Client: A phenylalanine on a helix of the bacterial sensory transduction protein RegX3 stands out at the site this nanobody is modelled on. What surrounds it?

The target is: MKILLVEDDLALSDVVSFTLRRAGFEVIPVYDGAAALTAWESTQPALVVLDLNLPKQDGFTVCRQIRSQSQTPIIILSVRGGDDAVVRALELGADDYIVKPFSPAQLVARVRAVLRRAGAGVAGGQLEHKGWVLDPLRHEVRGREGKSLHLTPLETRLLEALMLNAGQVLTAETLIQAVWGAEGASRTMLKQLVYRLRAKLETIGAGDVIETVPGVGYAFGT

The starting nanobody is: QWQLVESGGGLVQAGGSLRLSCTASGRTSSDYIAGWYRQTAGNEREWVAFIDSDDDTEYADSVKGRFTISRDNAKNTVYLQMNSLKPEDTAVYYCARWDMLSSPRDGGLYWGQGTPVTVSS

Predicted complex (target, then binder):
């Protein structure tokens, strides 16, 4: 399965390519926006990882042109100070984003989550943190020694978003978009979903893995 | 901020060996990728080797079979064992790490200051 990687920082391109190859992907690296469009047409990748800050042709133009011609999944690489850019890229049809800096595990899990949502049939897709395993396809969380728990689709999306970003605080707005997407939801709906998920997790001894950060959002694995 | 410090460089005859070390100071995690790059004057840095948190490795074709990357997390140190050295291996060697403690500006990448290696014929 081919991934087109568009990143002008050569060292970052090298490490991302290494990470994705170890996960079983073929990686086609390019280093500017013009080369990205040419490579996309010639190689027909299953997914595009796209930095917005590119020489010659900007990443917004690349994203728009790919989306105008296809449903190829697009993941944006962004920096934390680029919230407007991320929102704009998502409006142009990007499927997800990865905030720099990122861990190797987060990169692979994001790519697999996007491909699964697009119906690409990617092998693997379980998330593991501190002995807890989420299987998003089965809507199942299991702990040590065979204890398991079934989740609703919304509870699964919430837990997945938190585990993909373990150690980071996600805002309510970020979580609402991850769980309900473009349809959106209220903060009250998010609070209710978090309450339900915590109550379920408590039944398998994981009631404290989700932290509330007052006025900001939620985190996993504190 | 934490830092990467390379050591072990120097002058060596062709066919000889050197072991480079890269020690991290400050807070680090065990979930990182480490690598070595090298650079000659007027050229971009050339990738040499990577090692991940599972100790899986990858090497550039030009060094495969001669260089070995390894790590010791108890010492926060990554090594590059360089055997059968050639004059073409002459460069400044840099270590690099990718983890969540790195600056967002560099995409999670952090560099050492470099250690020079000279291989004489």
């Amino acid at each position: 399965m081919k991934i087109l990687l568009v990143e002008d920082d050569l060292a970052l391109s090298d490490v991302v390519s290494f990470t994705l190859r170890r996960a079983g992907f073929e990686v086609i690296p390019v280093y500017d926006g013009a080369a990205a469009l040419t490579a996309w047409e010639s190689t027909q990748p299953a997914l595009v990882v796209l930095d917005l800050n590119l020489p010659k042709q900007d990443g917004f133009t690349v994203c728009r042109q790919i989306r105008s011609q296809s449903q190829t999944p697009i993941i944006i690489l962004s920096v934390r100070g680029g919230d407007d850019a991320v929102v704009r890229a998502l409006e142009l049809g990007a499927d997800d984003y990865i905030v720099k800096p990122f861990s190797p595990a987060q990169l692979v899990a994001r790519v697999r989550a996007v491909l699964r949502r697009a119906g690409a049939g990617v092998a693997g897709g379980q998330l593991e943190h501190k002995g807890w395993v989420l299987d998003p396809l089965r809507h199942e969380v299991r702990g040590r020694e065979g204890k398991s728990l079934h989740l609703t689709p919304l509870e699964t999306r919430l837990l997945e978003a938190l585990m993909l970003n373990a150690g980071q605080v996600l805002t309510a707005e970020t979580l609402i978009q991850a769980v309900w997407g473009a349809e959106g939801a209220s903060r009250t709906m998010l609070k209710q979903l978090v309450y339900r998920l915590r109550a379920k997790l408590e039944t398998i001894g994981a009631g404290d893995v989700i932290e509330t950060v007052p006025g900001v959002g939620y985190a996993f694995g504190t | 901020q934490w830092q990467l410090v390379e050591s072990g460089g120097g002058l060596v005859q062709a066919g000889g060996s050197l072991r480079l070390s890269c020690t991290a100071s400050g807070r680090t995690s065990s979930d990182y990728i480490a690598g070595w790059y090298r650079q000659t004057a007027g050229n971009e840095r050339e990738w040499v080797a990577f090692i991940d948190s599972d100790d899986d490795t990858e090497y550039a074709d030009s060094v495969k079979g001669r260089f070995t990357i390894s790590r010791d997390n108890a010492k926060n140190t990554v090594y590059l064992q360089m055997n059968s050295l050639k004059p073409e291996d002459t460069a400044v060697y840099y270590c690099a790490r990718w983890d969540m403690l790195s600056s967002p500006r560099d995409g999670g990448l952090y560099w050492g200051q470099g250690t020079p290696v000279t291989v004489s014929s």

Consultant: That is target Phe18, numbering sequentially along each chain rather than by an antibody scheme. Its helix also presents hydrophobic Ala11 and Val15 and charged Asp14, Arg21 and Arg22. Nearby lies the target stretch from Lys100 to Pro104. All structures and binding outcomes here are computed, and none has been measured.

Client: The first step is Trp98→Tyr with Gly108→Val, in the binder's CDR3. Trp98 rests on target Ala11 and Val15, and Gly108 grazes target Pro101. True or false: the variant is predicted to bind less tightly than the start.

Consultant: True, far less tightly, and no reliable pose emerges. Tyrosine may cover less hydrophobic surface, or valine may strain the loop. The start remains the incumbent, our best design so far.

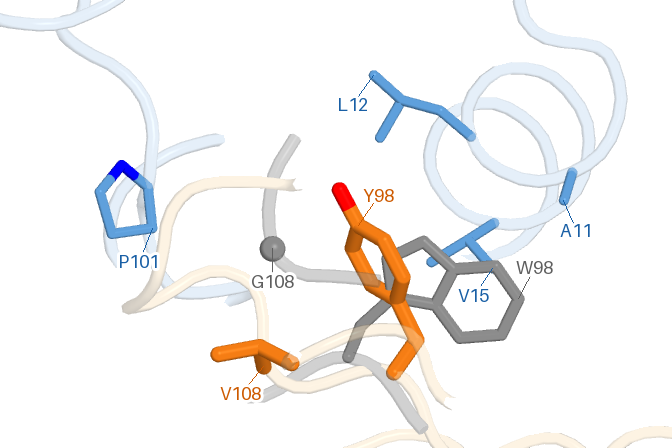
Trp98→Tyr and Gly108→Val, with old side chains gray, new ones orange, and target Ala11, Val15 and Pro101 blue. Only one of the repeated predictions is pictured each time, with dashes for its possible hydrogen bonds; only those that persist from model to model count as bonds in the text.

Client: CDR1's Ile33 touches target Val15, Phe18 and Pro104, while CDR3's Gly107 brushes target Leu12 and Lys100. Could Ile33→Leu with Gly107→Lys boost binding?

Consultant: No, predicted binding falls sharply, with no trustworthy contacts to inspect. Leucine's different branching may fit poorly, but losing a flexible glycine could also matter.

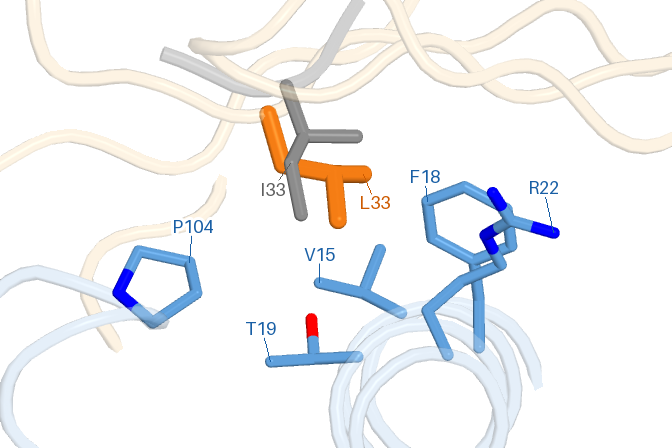
Ile33→Leu beside target Val15, Phe18 and Pro104.

Client: CDR2's Asp52 lies against target Phe18 and forms a salt bridge with target Arg22. The binder's own Pro104, in CDR3, meets target Pro101. Is binding better after Asp52→Glu with Pro104→Asn, or not?

Consultant: Not. It is predicted to be much worse, and the placement is uncertain. Glutamate keeps the charge but may be too long, while asparagine could loosen the loop.

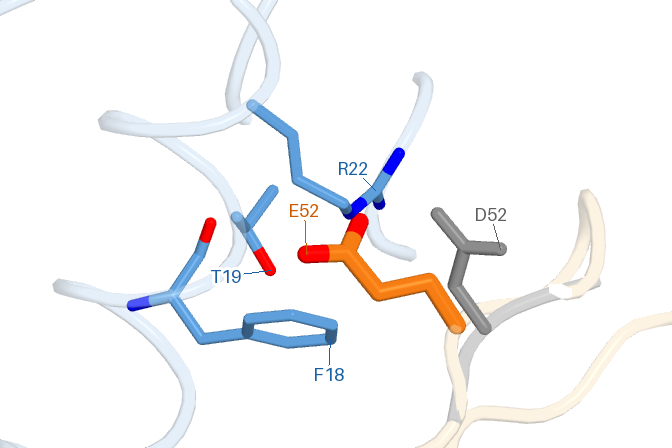
Asp52→Glu overlaid on the earlier pose, near target Phe18 and Arg22.

Client: Back to Ile33, among target Val15, Phe18 and Pro104, and to CDR3's Ser102, which skims target Pro101. Does Ile33→Ser with Ser102→Leu make a weaker binder?

Consultant: Yes, far weaker in the prediction, with no convincing complex. Small, polar serine would plausibly leave that hydrophobic patch uncovered, though the leucine's share is unknown.

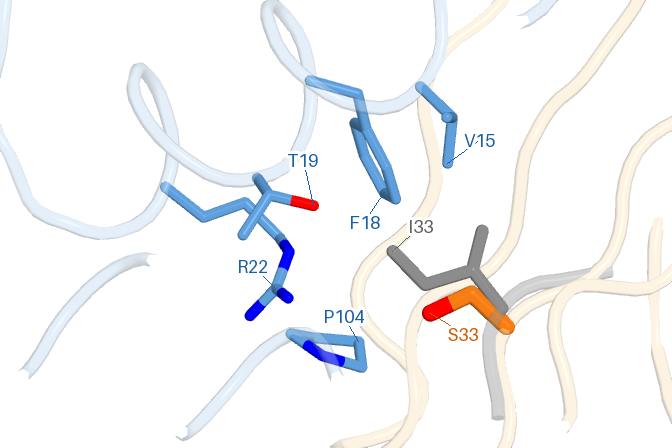
Ile33→Ser overlaid on the earlier pose, near target Val15, Phe18 and Pro104.

Client: Next come Asp52→Glu and Met100→His. Asp52 contacts target Phe18 and Arg22, and CDR3's Met100 leans on target Ser103. Is the pair affinity-enhancing, affinity-reducing or affinity-neutral?

Consultant: Strongly affinity-reducing, as computed, and the pose is unresolved. Glutamate at 52 now appears in two losses, which casts suspicion on its extra length without yet isolating it.

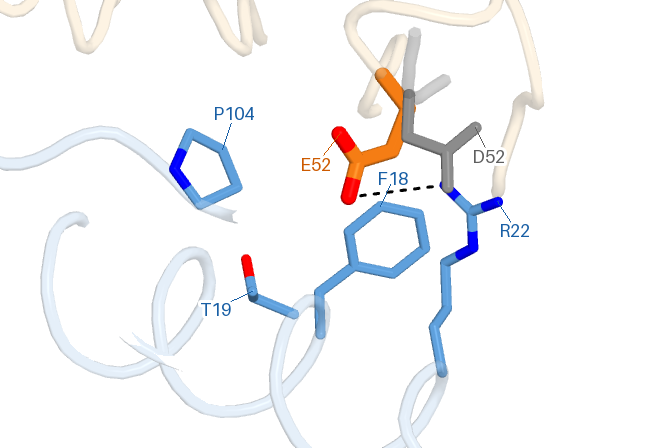
Asp52→Glu beside target Phe18, Thr19 and Arg22.

Client: Now Ile33→Met alone, at the contact with target Val15, Phe18 and Pro104. True or false: it binds less tightly than the incumbent.

Consultant: True, predicted binding is far weaker, with no dependable pose. Here a single substitution is responsible. Methionine is hydrophobic too, so I infer that the patch needs isoleucine's particular size and branched shape.

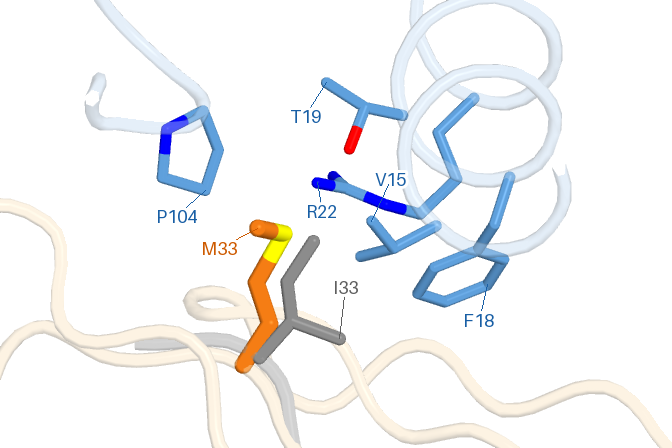
Ile33→Met overlaid on the earlier pose, near target Val15, Phe18 and Pro104.

Client: CDR2's Phe50 covers target Asp14, Val15 and Phe18, and binder Pro104 touches target Pro101. Could Phe50→Ile with Pro104→Tyr strengthen binding?

Consultant: No, it is expected to weaken it greatly, and the new contacts cannot be assigned. Isoleucine may not span the helix as a flat ring does, and tyrosine removes proline's backbone constraint.

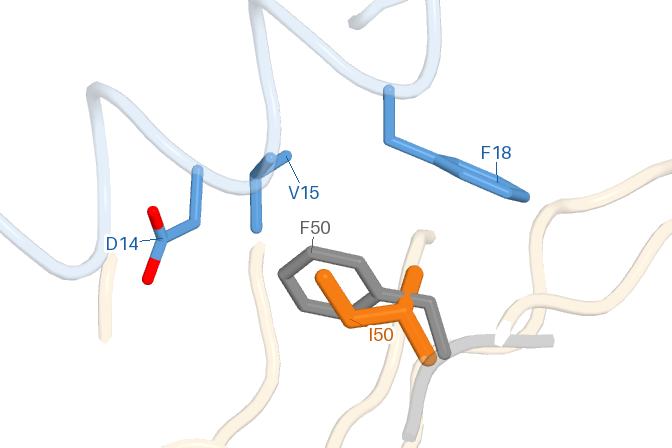
Phe50→Ile beside target Asp14, Val15 and Phe18.

Client: Phe50→Ile, replacing that same ring, also comes with Thr57→Leu, at a CDR2 residue that only just reaches target Phe18. Is binding better, or not?

Consultant: Not. The prediction is much worse, with no settled arrangement. Both variants lacking Phe50 fare badly, suggesting that the ring matters, although each carries a second substitution.

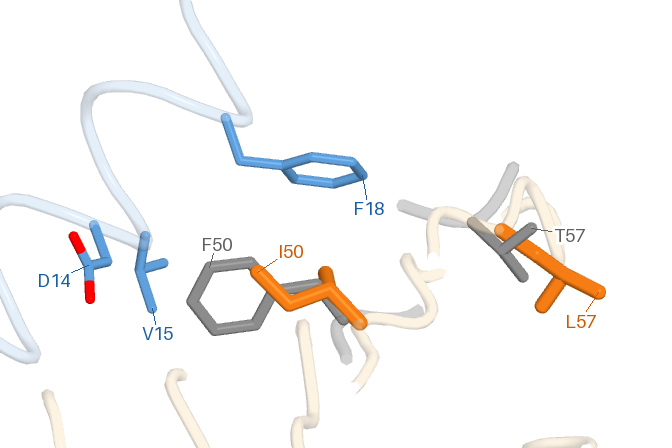
Phe50→Ile and Thr57→Leu beside target Asp14, Val15 and Phe18.

Client: CDR2's Ile51 has a glancing contact with target Phe18, and Trp98 covers target Ala11 and Val15. Does Ile51→Thr with Trp98→Leu weaken the binder?

Consultant: Yes, modelled binding drops steeply, leaving no credible pose. Such small target side chains may need tryptophan's broad ring, which neither leucine nor tyrosine matches. Threonine could also unsettle CDR2.

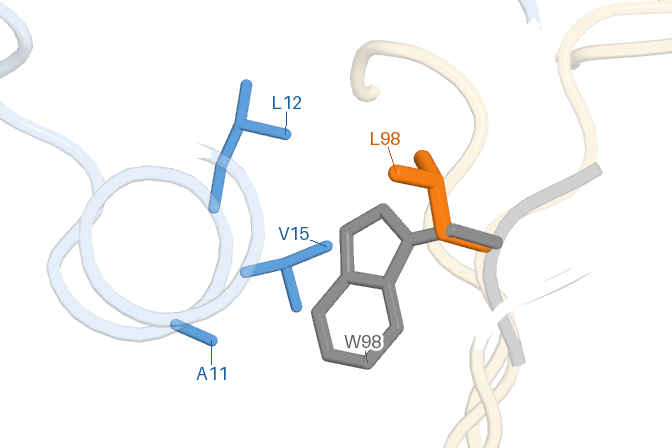
Trp98→Leu beside target Ala11, Leu12 and Val15.

Client: Take Ile33→Arg with Pro104→Leu. The isoleucine sits on the patch around target Phe18, and the proline on target Pro101. How do you categorise the effect on affinity?

Consultant: As affinity-reducing, by a large predicted margin. The binder has no clear placement, but a long, charged arginine seems ill suited to that hydrophobic spot. The lost proline may contribute.

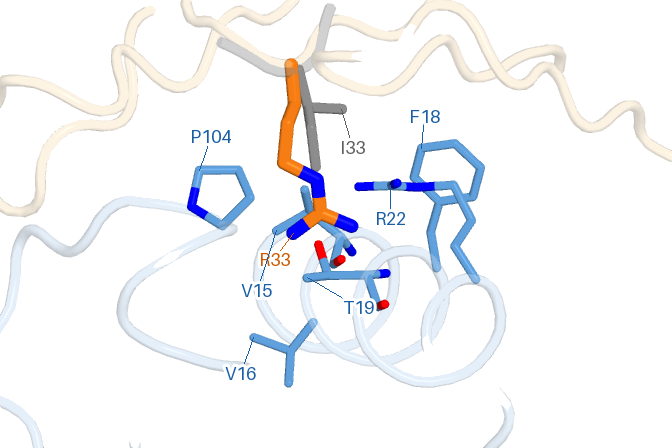
Ile33→Arg overlaid on the earlier pose, near target Val15, Phe18 and Arg22.

Client: Now Met100→His by itself, where methionine touches target Ser103. True or false: this variant binds less tightly than the incumbent.

Consultant: False; it is predicted to bind more tightly, and becomes the incumbent. His100 lies against target Pro101 and Phe102. Perhaps removing the long methionine lets CDR3 settle better along that loop. This also points to Asp52→Glu as the cause of the loss when those two are paired.

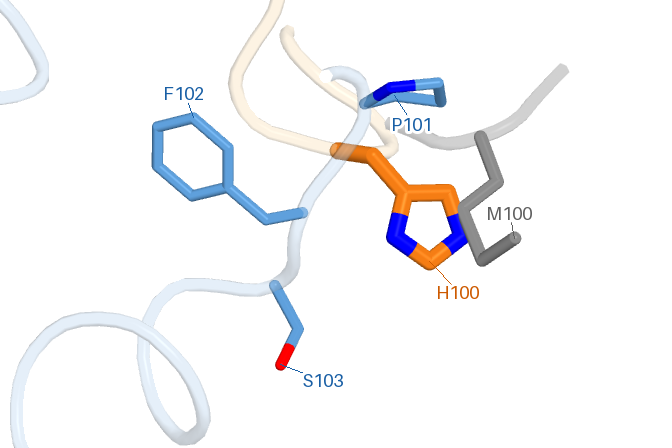
Met100→His beside target Pro101, Phe102 and Ser103.

Client: With His100 carried forward, binder Pro104 now touches target Asp9, and Ile33 still meets target Val15, Phe18 and Pro104. Could Ile33→Phe with Pro104→Gln boost binding?

Consultant: No, computed binding is far poorer, and no pose is reliable. Phenylalanine may crowd a space that fits isoleucine, though glutamine's effect cannot be separated out.

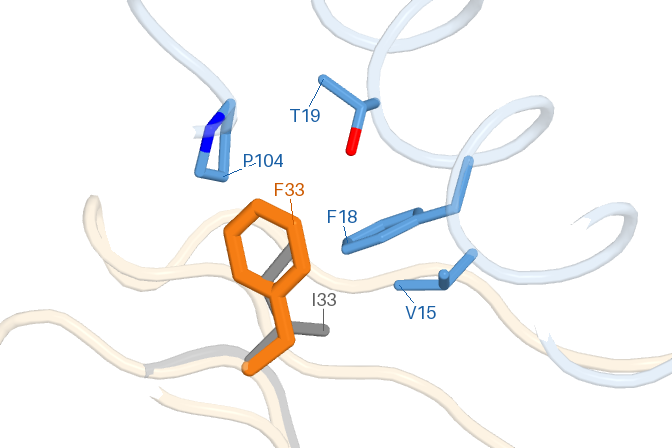
Ile33→Phe overlaid on the earlier pose, near target Val15, Phe18 and Pro104.

Client: In CDR3, His100 contacts target Pro101 and Phe102, and Leu109 brushes target Ala11. Is binding better after His100→Gly with Leu109→Glu, or not?

Consultant: Better, yes, according to the prediction, so both enter the incumbent. Gly100 only grazes those two loop residues, while binder Asp106 gains contact with target Lys100. Glycine may let CDR3 rearrange, but neither substitution is tested alone. Glu109 sits near the like-charged target Asp9, which does not explain a gain.

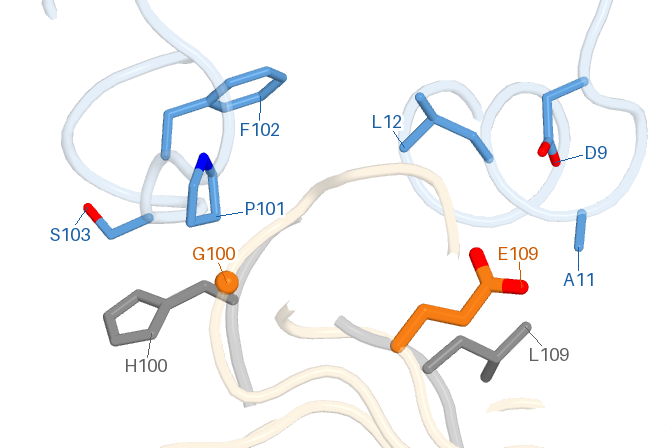
His100→Gly and Leu109→Glu beside target Asp9, Ala11, Pro101 and Phe102.

Client: In this incumbent, CDR2's Glu58 touches target Phe18 and forms a salt bridge with target Arg21, while Ile33 keeps its hydrophobic partners. Does Ile33→Val with Glu58→Tyr make a weaker binder?

Consultant: Yes, it is predicted to be much weaker, with no well-defined complex. Valine is one carbon smaller and may leave a gap, and tyrosine cannot keep the salt bridge. Either could account for the loss.

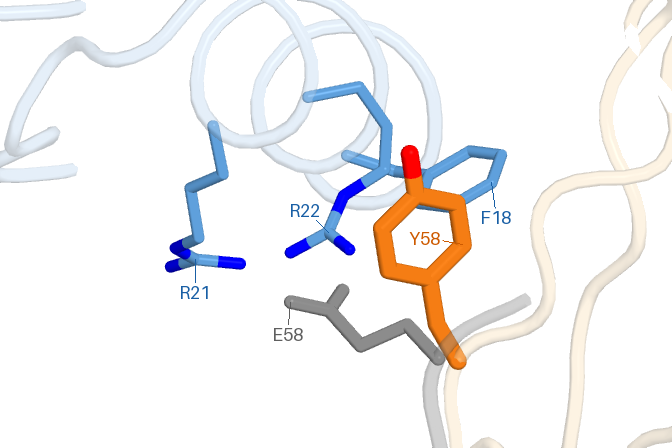
Glu58→Tyr overlaid on the earlier pose, near target Phe18, Arg21 and Arg22.

Client: Which design is best overall?

Consultant: The one differing from the start by Met100→Gly and Leu109→Glu: QWQLVESGGGLVQAGGSLRLSCTASGRTSSDYIAGWYRQTAGNEREWVAFIDSDDDTEYADSVKGRFTISRDNAKNTVYLQMNSLKPEDTAVYYCARWDGLSSPRDGGEYWGQGTPVTVSS

Its predicted binding is far better than the start's, although confidence in the modelled interface is only moderate.

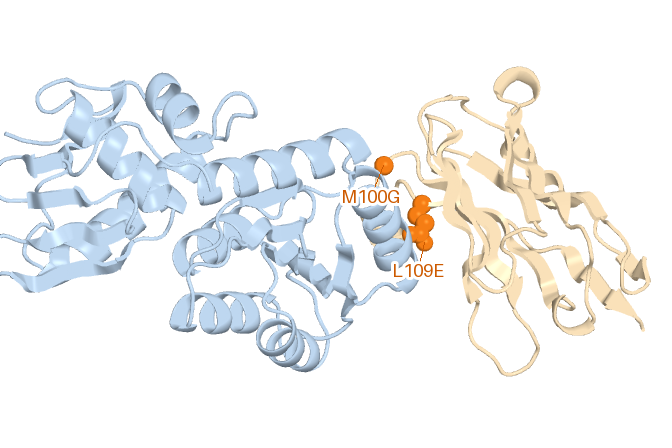
The final complex, with the target pale blue, the binder pale orange, and Met100→Gly and Leu109→Glu marked by orange spheres.

Client: So what does this target want from a binder?

Consultant: The predictions favor closely fitted hydrophobic cover for the helix: branched Ile33 and aromatic Phe50 on target Val15 and Phe18, with broad Trp98 and framework Trp111 on target Ala11. Polar partners border it. Framework Tyr37 hydrogen-bonds to target Asp14, Glu58 pairs with target Arg21, and short Asp52 lies against target Phe18, though without its initial salt bridge.

They also favor a CDR3 that follows the target loop, with glycine or histidine rather than methionine at binder position 100. In the final model, binder Leu101 touches target Val15, Phe102 and Pro104 and makes a backbone hydrogen bond with that Phe102, while binder Asp106 forms a salt bridge with target Lys100.

The clearest things to avoid are reshaping Ile33 and lengthening Asp52. Replacing binder Phe50, Glu58, Trp98 or Pro104 also looks risky, but that evidence comes only from paired substitutions.